Mutations in a minibinder designed against a Nitrososphaeria antibiotic biosynthesis monooxygenase

The starting design was a 91-residue minibinder that laid its first and second helices against a mostly helical surface of its target, an antibiotic biosynthesis monooxygenase from Nitrososphaeria. No experimental measurements were used; all structures and binding effects are computational predictions.

Target sequence, possibly a single domain of the protein: MEKTNENSSFRVLATLEAKSESRQELMDFLVSLVIPARKEEGNISYDLYRSTQNPNEFLFDEVWRTKGDFDRHYDSLKSQNNRERVRGLLAKPLEINTYLRVTE

Starting binder sequence: NDLYDYLKNLLETALSFKEMLEEEKSSGSSSKGGGSPISPQLRRYARAFIRFYNSVAKDIKKDDDDDDDDDVKKLKKQLEVVHEEILRLLQ

This is the structural model for those sequences.
């Protein structure tokens, strides 16, 4: 299916750092989000990386058709993070940075 | 409701894995698939989900007191059923 918002697509880089004792549990949860997220309306891509410099650090690189599509996705995930086990797995607060494409 | 939304999202994730596993098993069987009916990547992702579910299952039960409304109880039951179905599909 063709995605229509090339220069208006919305990129998200989300960085998560696990407590050392919780790295595997965090990674398992983050991996489990990938395929369902790729099926969500407006998702263009959704990929998970582990840092080569800090083994406790993970990065989601997400591209959405619009900011609204990402907001809907993130709102669904906030209920999983609120007073939930995932928040207790993190060494520091989740960091989210968003971008619009400048080049082709 | 935070608990309801949490369980609903967890169930939706579980259902996605169940459906993907069922589709691969059906396709592999009908096409004389190359030995393994489930791709290594899907198997790995589904097993990661199962490990996470097991790690939170005790906390879900601790939040399951007499105050749970009927919708929350239904979600918990559905989640247990789908979790068992995923385990069966991964065997």
């Amino acid at each position: 299916m063709e995605k229509t918002n090339e220069n208006s697509s919305f990129r998200v880089l989300a960085t998560l750092e696990a407590k050392s004792e919780s790295r595997q549990e965090l990674m398992d949860f983050l991996v489990s989000l990938v395929i369902p997220a790729r099926k969500e309306e407006g998702n263009i891509s959704y990929d998970l990386y582990r840092s080569t410099q800090n083994p406790n650090e993970f990065l989601f690189d997400e591209v959405w058709r619009t900011k609204g599509d990402f907001d809907r996705h993130y709102d669904s995930l906030k209920s999983q993070n609120n007073r939930e086990r995932v928040r207790g797995l993190l060494a520091k607060p989740l960091e989210i940075n968003t971008y619009l494409r400048v080049t082709e | 409701n935070d608990l309801y939304d949490y369980l609903k999202n967890l169930l939706e994730t579980a259902l996605s894995f169940k459906e993907m596993l069922e589709e691969e098993k059906s396709s592999g069987s009908s096409s004389k698939g190359g030995g393994s009916p489930i791709s290594p990547q899907l198997r790995r992702y589904a097993r990661a989900f199962i490990r996470f579910y097991n790690s939170v299952a005790k906390d879900i039960k601790k939040d399951d007191d007499d105050d749970d409304d009927d919708d929350v109880k239904k979600l918990k039951k559905q989640l247990e059923v789908v979790h068992e179905e995923i385990l069966r599909l991964l065997q």

On the binder's first helix, Tyr6 and Asn9 lay near target Gln80, while Ser16, Phe17 and Met20 covered the target stretch from Ser32 to Lys39. On the second helix, Tyr45, Ala48, Phe49 and Phe52 followed the target from Ile35 back to Asp28. Binder Arg51 and Asp59 formed salt bridges with target Asp28 and Arg85, respectively, and binder Ser55 hydrogen-bonded to target Glu25. All mutations were in the binder. Each mutant was built on and compared with the baseline, the best design up to that point.

For the mutant carrying p.Asp5Ser and p.Phe17Leu, binding was expected to be weaker than the baseline's. In the first helix, Asp5 had only grazed target Ser79, whereas Phe17 had rested against target Ser32 and Pro36. The mutant could not be placed reliably on the target. Leucine may have covered this patch less well than a flat ring, but the two mutations were not separated.

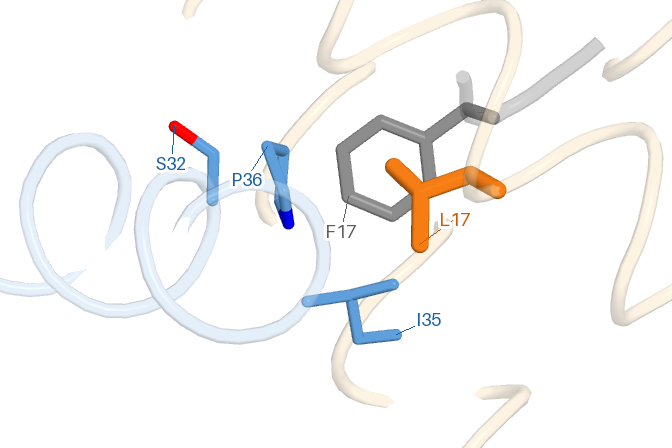
Close-up of p.Phe17Leu beside target Ser32, Ile35 and Pro36, with the old side chain in gray, the new one in orange and target residues in blue. Only one of the repeated predictions is pictured each time, with dashes for its possible hydrogen bonds; some don't hold up in repeat predictions, and the text doesn't count them.

The predicted consequence of p.Ser55Pro was weakened binding. Ser55, in the second helix, had hydrogen-bonded to target Glu25 and, through a backbone interaction, to target Arg85. With proline, no dependable binding arrangement emerged. Proline lacks both a hydroxyl and a backbone amide hydrogen, so it probably removed a polar contact and disturbed the helix as well.

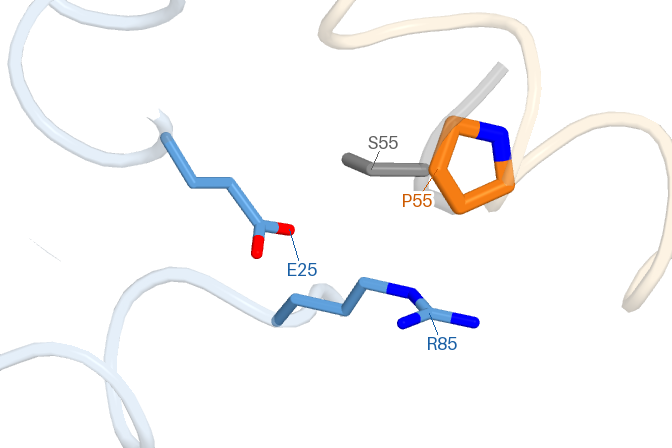
Close-up of p.Ser55Pro with target Glu25 and Arg85.

The pair p.Ala48His and p.Phe52Ile was assessed as a predicted loss. Ala48 had sat against target Asp28 and Val31, and Phe52, a helical turn away, against target Asp28, Phe29 and Val86. The mutant's position on the target was uncertain. Crowding by histidine or removal of the aromatic ring could each have been responsible.

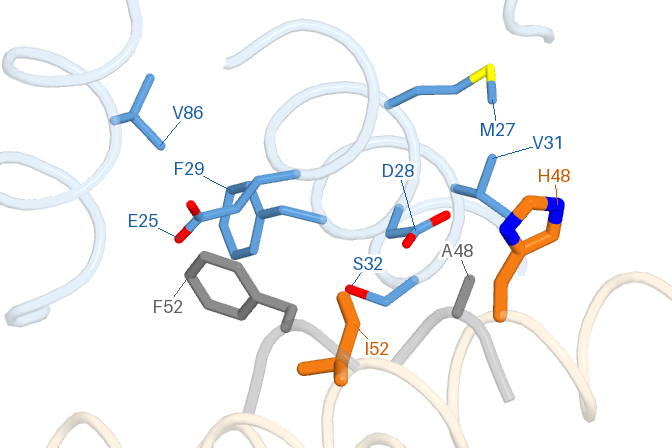
Close-up of p.Ala48His and p.Phe52Ile with target residues including Asp28, Phe29, Val31 and Val86.

The mutant with p.Asp2Phe and p.Tyr45Trp was classified computationally as affinity-reducing. Asp2, at the start of the first helix, had been in marginal contact with target Ser79. Tyr45, in the second, had covered target Val31 and Ile35. No convincing complex was obtained. The larger indole may have fitted this hydrophobic patch poorly, although the new phenylalanine could also have contributed.

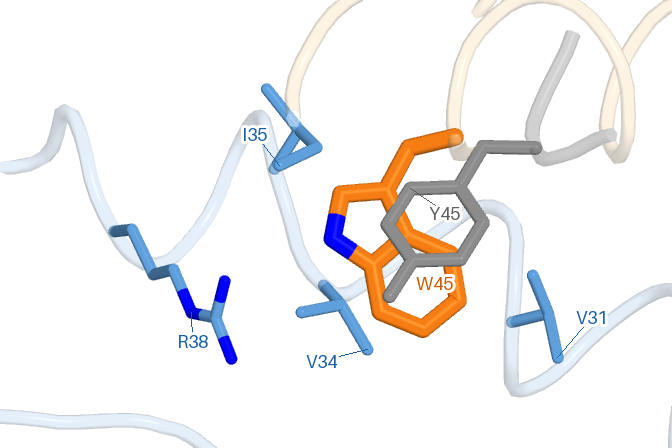
Close-up of p.Tyr45Trp with target Val31, Val34, Ile35 and Arg38.

With p.Ala48Val, binding was expected to fall below that of the baseline. The alanine methyl had fitted against target Asp28 and Val31, and valine left the binding geometry unresolved. Because this mutation stood alone, it suggested that the position had little spare room. Valine's branched side chain is also less suited to a helix.

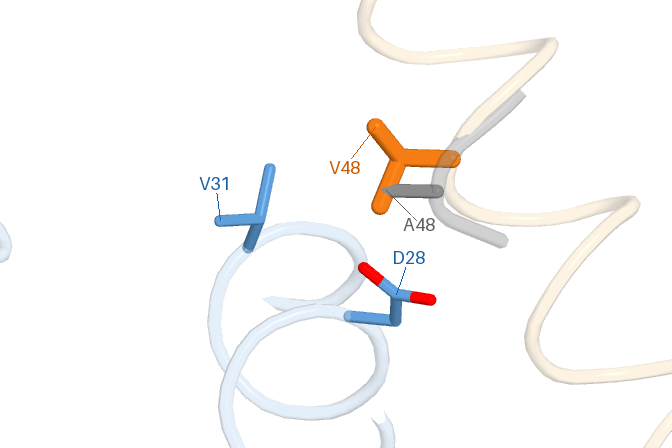
Close-up of p.Ala48Val with target Asp28 and Val31.

The modelled consequence of p.Phe17Tyr was strengthened binding. The ring still lay against target Ser32 and Pro36, and the added hydroxyl formed a hydrogen bond to the backbone of Ser32. Binder Tyr45 also picked up a contact with target Val34. Tyrosine apparently supplied a polar anchor without sacrificing aromatic packing. This mutant became the baseline.

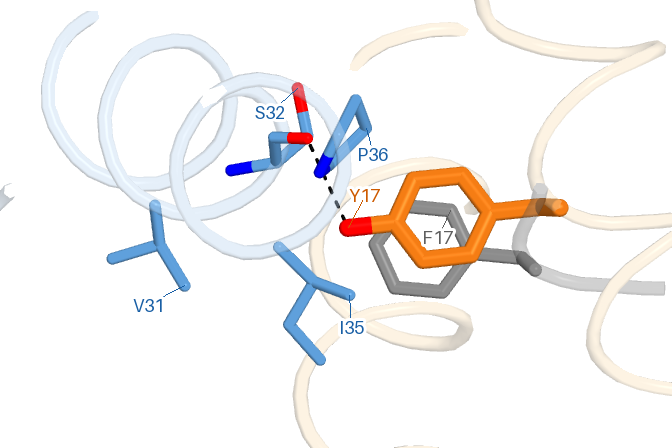
Close-up of p.Phe17Tyr with target Val31, Ser32, Ile35 and Pro36.

Evaluation of p.Arg51Tyr with p.Asp59Trp returned a large predicted loss. Both original residues had formed salt bridges from the second helix, Arg51 to target Asp28 and Asp59 to target Arg85. The mutant had no well-defined place on the target. Neutral aromatic side chains could not reproduce either charge pair, a plausible cause, though the share of each mutation was unknown.

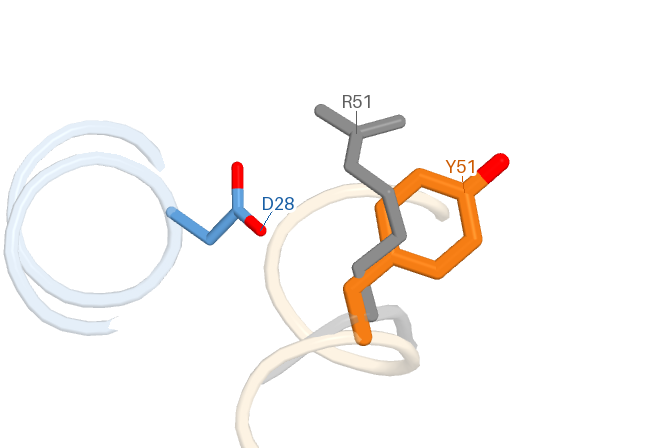
Close-up of p.Arg51Tyr with target Asp28.

The combination of p.Ala48Glu and p.Phe49Leu was predicted to be affinity-reducing. The binder adopted a different placement, in which neither new residue touched the target consistently. Ala48 had previously met target Asp28 and Val31, and Phe49 had met target Ser32. Glutamate would have brought bulk and a like charge next to Asp28, which may explain the shift, but the loss of the ring could also have mattered.

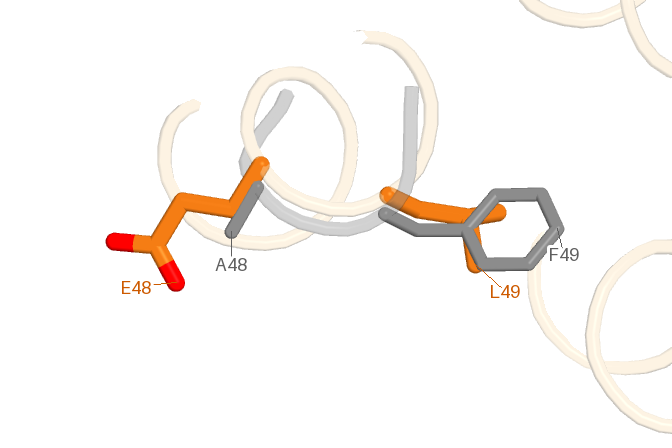
Close-up of p.Ala48Glu and p.Phe49Leu, with the old binder superimposed on the new placement and no target residue near enough to be drawn.

For p.Lys61Glu, expected binding was on par with the baseline's. Neither lysine nor glutamate at this second-helix position made lasting contact with the target, which probably explained why reversing the charge mattered so little. The mutation was not retained.

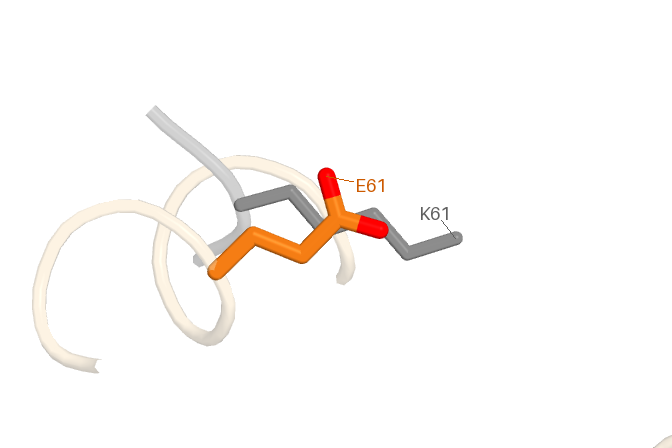
Close-up of p.Lys61Glu, with no target residue near enough to be drawn.

Together, p.Tyr17Phe and p.Tyr45Gln greatly weakened predicted binding. The reversion removed the hydroxyl that had bonded to the backbone of target Ser32, and glutamine replaced the ring that had covered target Val31, Val34 and Ile35. No reliable complex was found. Since the starting design had docked with Phe17, the comparison implicated Gln45, presumably a poor partner for those hydrophobic side chains.

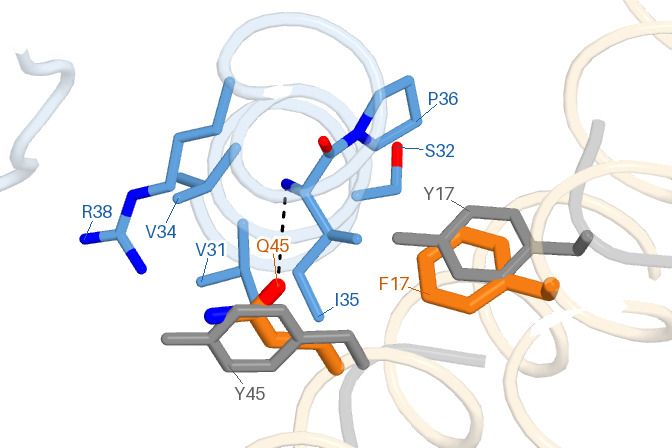
Close-up of p.Tyr17Phe and p.Tyr45Gln with target residues including Val31, Ser32, Val34, Ile35 and Pro36.

For p.Phe52Leu, the computed verdict was a large loss. In the baseline, Phe52 lay against target Glu25, Asp28 and Phe29, whereas the leucine mutant could not be positioned with any certainty. This single mutation indicated that hydrophobicity alone was insufficient here. The breadth of an aromatic ring next to target Phe29 appeared to be needed.

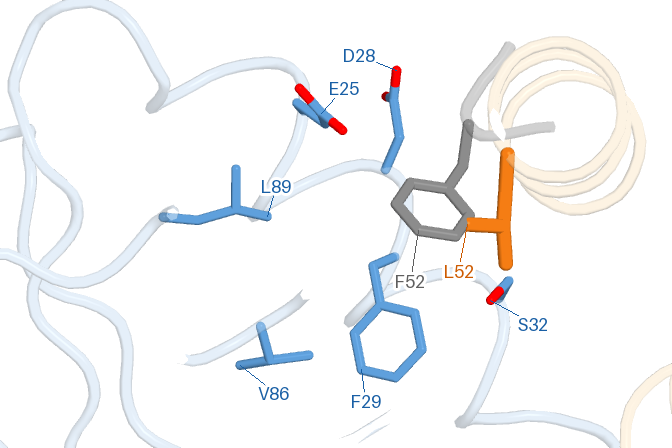
Close-up of p.Phe52Leu with target residues including Glu25, Asp28 and Phe29.

The mutant combining p.Tyr17Ala and p.Tyr45Phe was classified as strongly affinity-reducing in the predictions. Alanine removed both the ring that had met target Ser32 and Pro36 and its hydrogen bond. Phenylalanine preserved a ring at the position facing target Val31, Val34 and Ile35. The complex was left poorly defined. The truncation was the more drastic change, but a role for the Tyr45 hydroxyl could not be excluded.

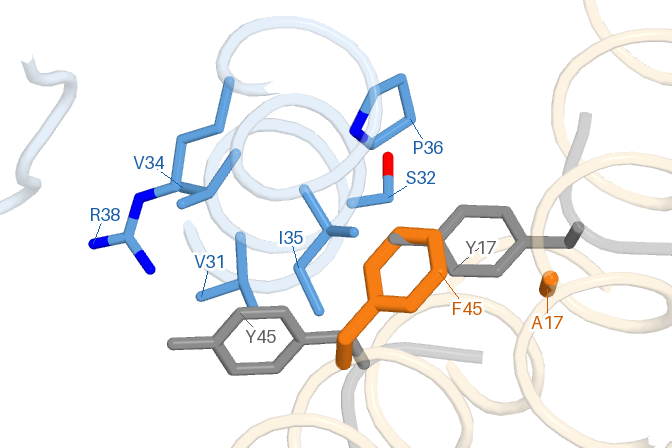
Close-up of p.Tyr17Ala and p.Tyr45Phe with target residues including Val31, Ser32, Val34, Ile35 and Pro36.

The p.Ser31Asn mutant was expected to bind about as well as the baseline. Binder position 31 lay in a loop, and neither side chain engaged the target persistently. An exchange of small polar residues there presumably left the interface with little to gain or lose. The baseline was unchanged.

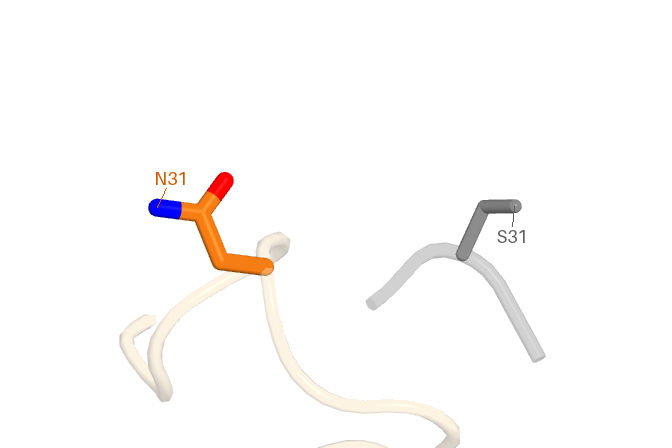
Close-up of p.Ser31Asn, with the old binder superimposed on the new placement and no target residue near enough to be drawn.

The predicted consequence of p.Tyr17Phe with p.Ser55Asn was weakened binding. Phe17 still rested on target Ser32 and Pro36, and Asn55 still touched target Glu25, but the hydrogen bonds to the Ser32 backbone and to Glu25 were both gone. The reversion undid an earlier gain and could have accounted for the decline, so the cost of asparagine itself remained uncertain.

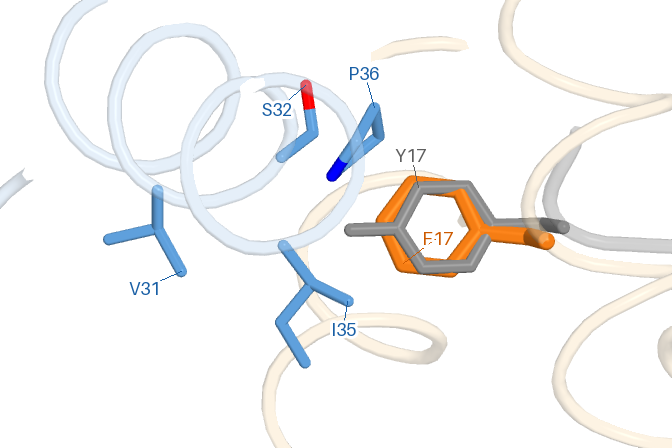
Close-up of p.Tyr17Phe with target Val31, Ser32, Ile35 and Pro36.

Assessment of p.Leu3Phe with p.Phe52Leu gave a large predicted loss. Leu3, in the first helix, had made no regular contact with the target, while Phe52 had met target Glu25, Asp28 and Phe29. The mutant found no settled position. Leu52 had done much the same by itself, and the additional phenylalanine evidently did not compensate.

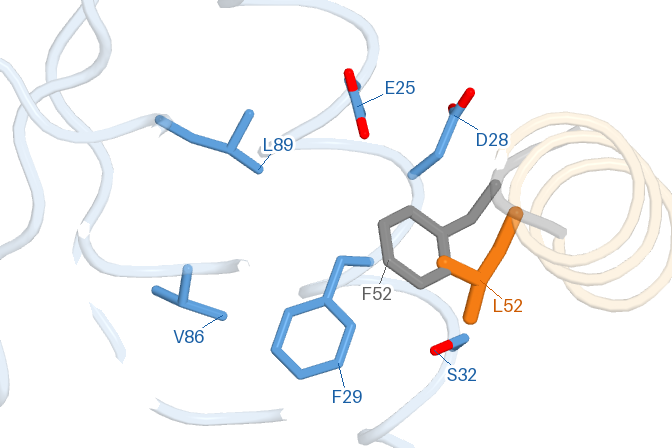
Close-up of p.Phe52Leu with target residues including Glu25, Asp28, Phe29 and Val86.

The mutant with p.Phe52Met and p.Asp59Glu was computed to be strongly affinity-reducing. A flexible chain replaced the ring beside target Glu25, Asp28 and Phe29, and the acidic partner of target Arg85 was lengthened. No trustworthy docking resulted. This agreed with the other nonaromatic replacements at position 52, although glutamate might also have misaligned the salt bridge despite keeping the charge.

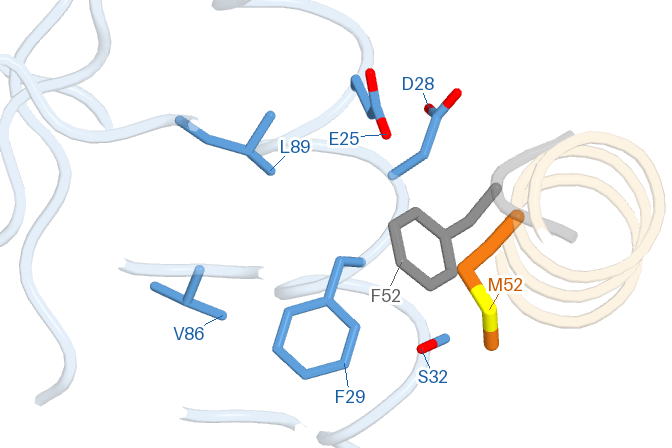
Close-up of p.Phe52Met with target residues including Glu25, Asp28 and Phe29.

For the mutant carrying p.Asn9Phe and p.Phe52Tyr, binding was expected to be stronger than the baseline's. Asn9, in the first helix, had touched only target Gln80 in the baseline. Phe9 kept that contact and reached target Phe29, Leu33 and Leu77, while Tyr52 preserved the contacts with target Glu25, Asp28 and Phe29. Coverage of an underused hydrophobic patch by Phe9 was a plausible explanation, but neither mutation was tested alone. Both entered the baseline.

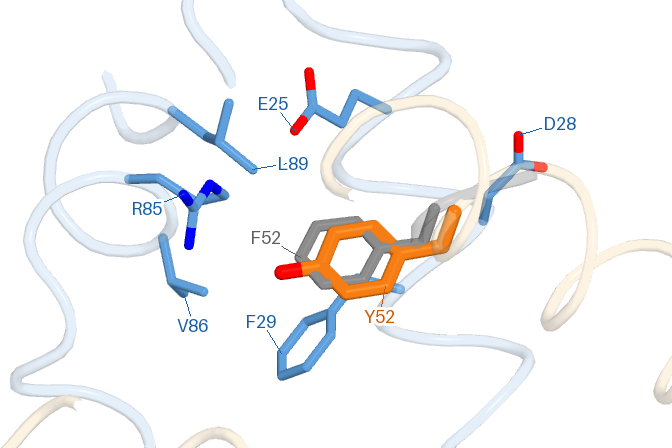
Close-up of p.Phe52Tyr with target residues including Glu25, Asp28, Phe29 and Arg85.

The modelled consequence of p.Thr13Asn with p.Met20Glu, both in the first helix, was strengthened binding. Thr13 had only brushed target Ser32 and Pro36, whereas Asn13 settled against Pro36. Met20 had lain against target Ile35 and Lys39; Glu20 kept the Ile35 contact and formed a salt bridge with Lys39. Farther along, binder Tyr6 exchanged target Arg83 for Asn81 and Asn82, and binder Phe9 also reached Asn82. Charge pairing and closer seating of the helix may both have helped. The two mutations were carried forward together.

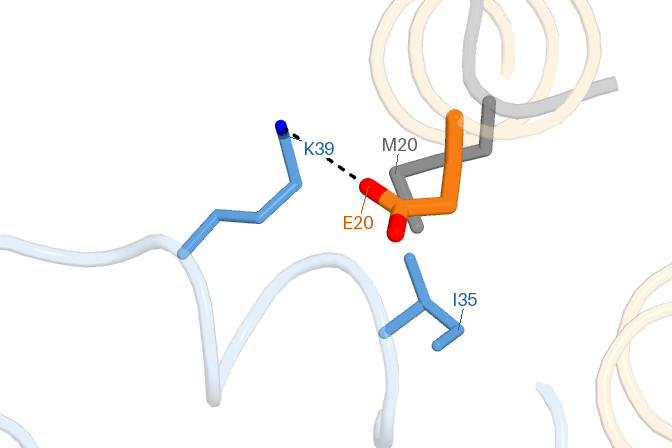
Close-up of p.Met20Glu with target Ile35 and Lys39.

For p.Tyr17Ala with p.Arg51Lys, the computed verdict was a large loss. Tyr17 had contacted target Ser32, Ile35 and Pro36 and bonded to the Ser32 backbone, but alanine no longer held any consistent contact. Lys51 still touched target Asp28 yet lacked arginine's salt bridge, so retaining the positive charge did not preserve that interaction in this mutant. Both changes may have contributed, and neither was kept.

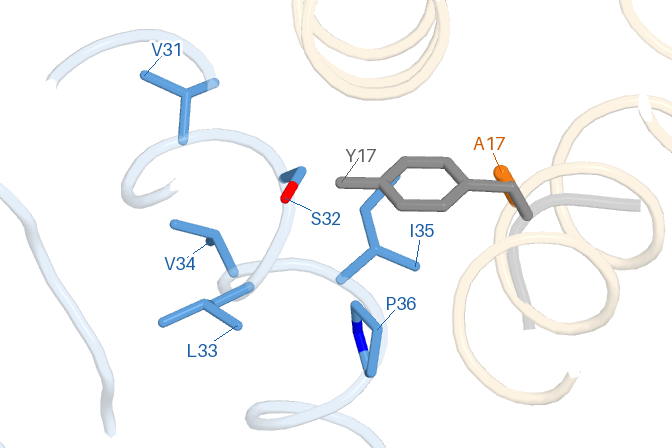
Close-up of p.Tyr17Ala with target residues including Ser32, Ile35 and Pro36.

The best design overall carried p.Asn9Phe, p.Thr13Asn, p.Phe17Tyr, p.Met20Glu and p.Phe52Tyr. It was predicted to bind far better than the starting design, and its interface was modelled with confidence.

Final binder sequence: NDLYDYLKFLLENALSYKEELEEEKSSGSSSKGGGSPISPQLRRYARAFIRYYNSVAKDIKKDDDDDDDDDVKKLKKQLEVVHEEILRLLQ

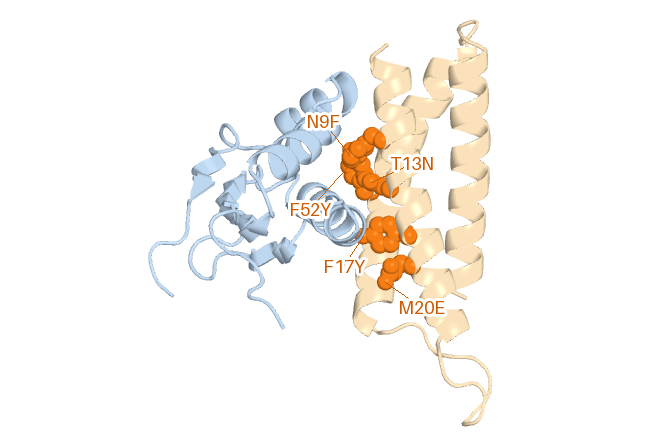
The whole final complex, with the target in pale blue, the binder in pale orange and the side chains that differ from the starting design as orange spheres.

The predictions favored a binder with aromatic side chains laid along the target helix running from Glu25 to Lys39. The clearest preferences were for tyrosine at binder position 17, which combined packing with a hydrogen bond to the target Ser32 backbone, and for phenylalanine or tyrosine at position 52, beside target Phe29. The binder's Tyr45 suited target Val31, Val34 and Ile35. Its Phe9 suited target Phe29, Leu33 and Leu77, although that support came from a paired mutation. Small residues were favored at binder positions 48 and 55, with alanine close against target Asp28 and Val31 and serine bonding to target Glu25.

Around this core, the favored design matched the target's charges, pairing binder Arg51 with Asp28, binder Asp59 with Arg85, and binder Glu19 and Glu20 with Lys39. None of these pairs was tested in isolation. The predictions argued against nonaromatic residues at binder positions 17 and 52, added bulk at 48, glutamine at 45 and proline at 55, while the changes tried away from the interface at positions 31 and 61 offered no predicted benefit.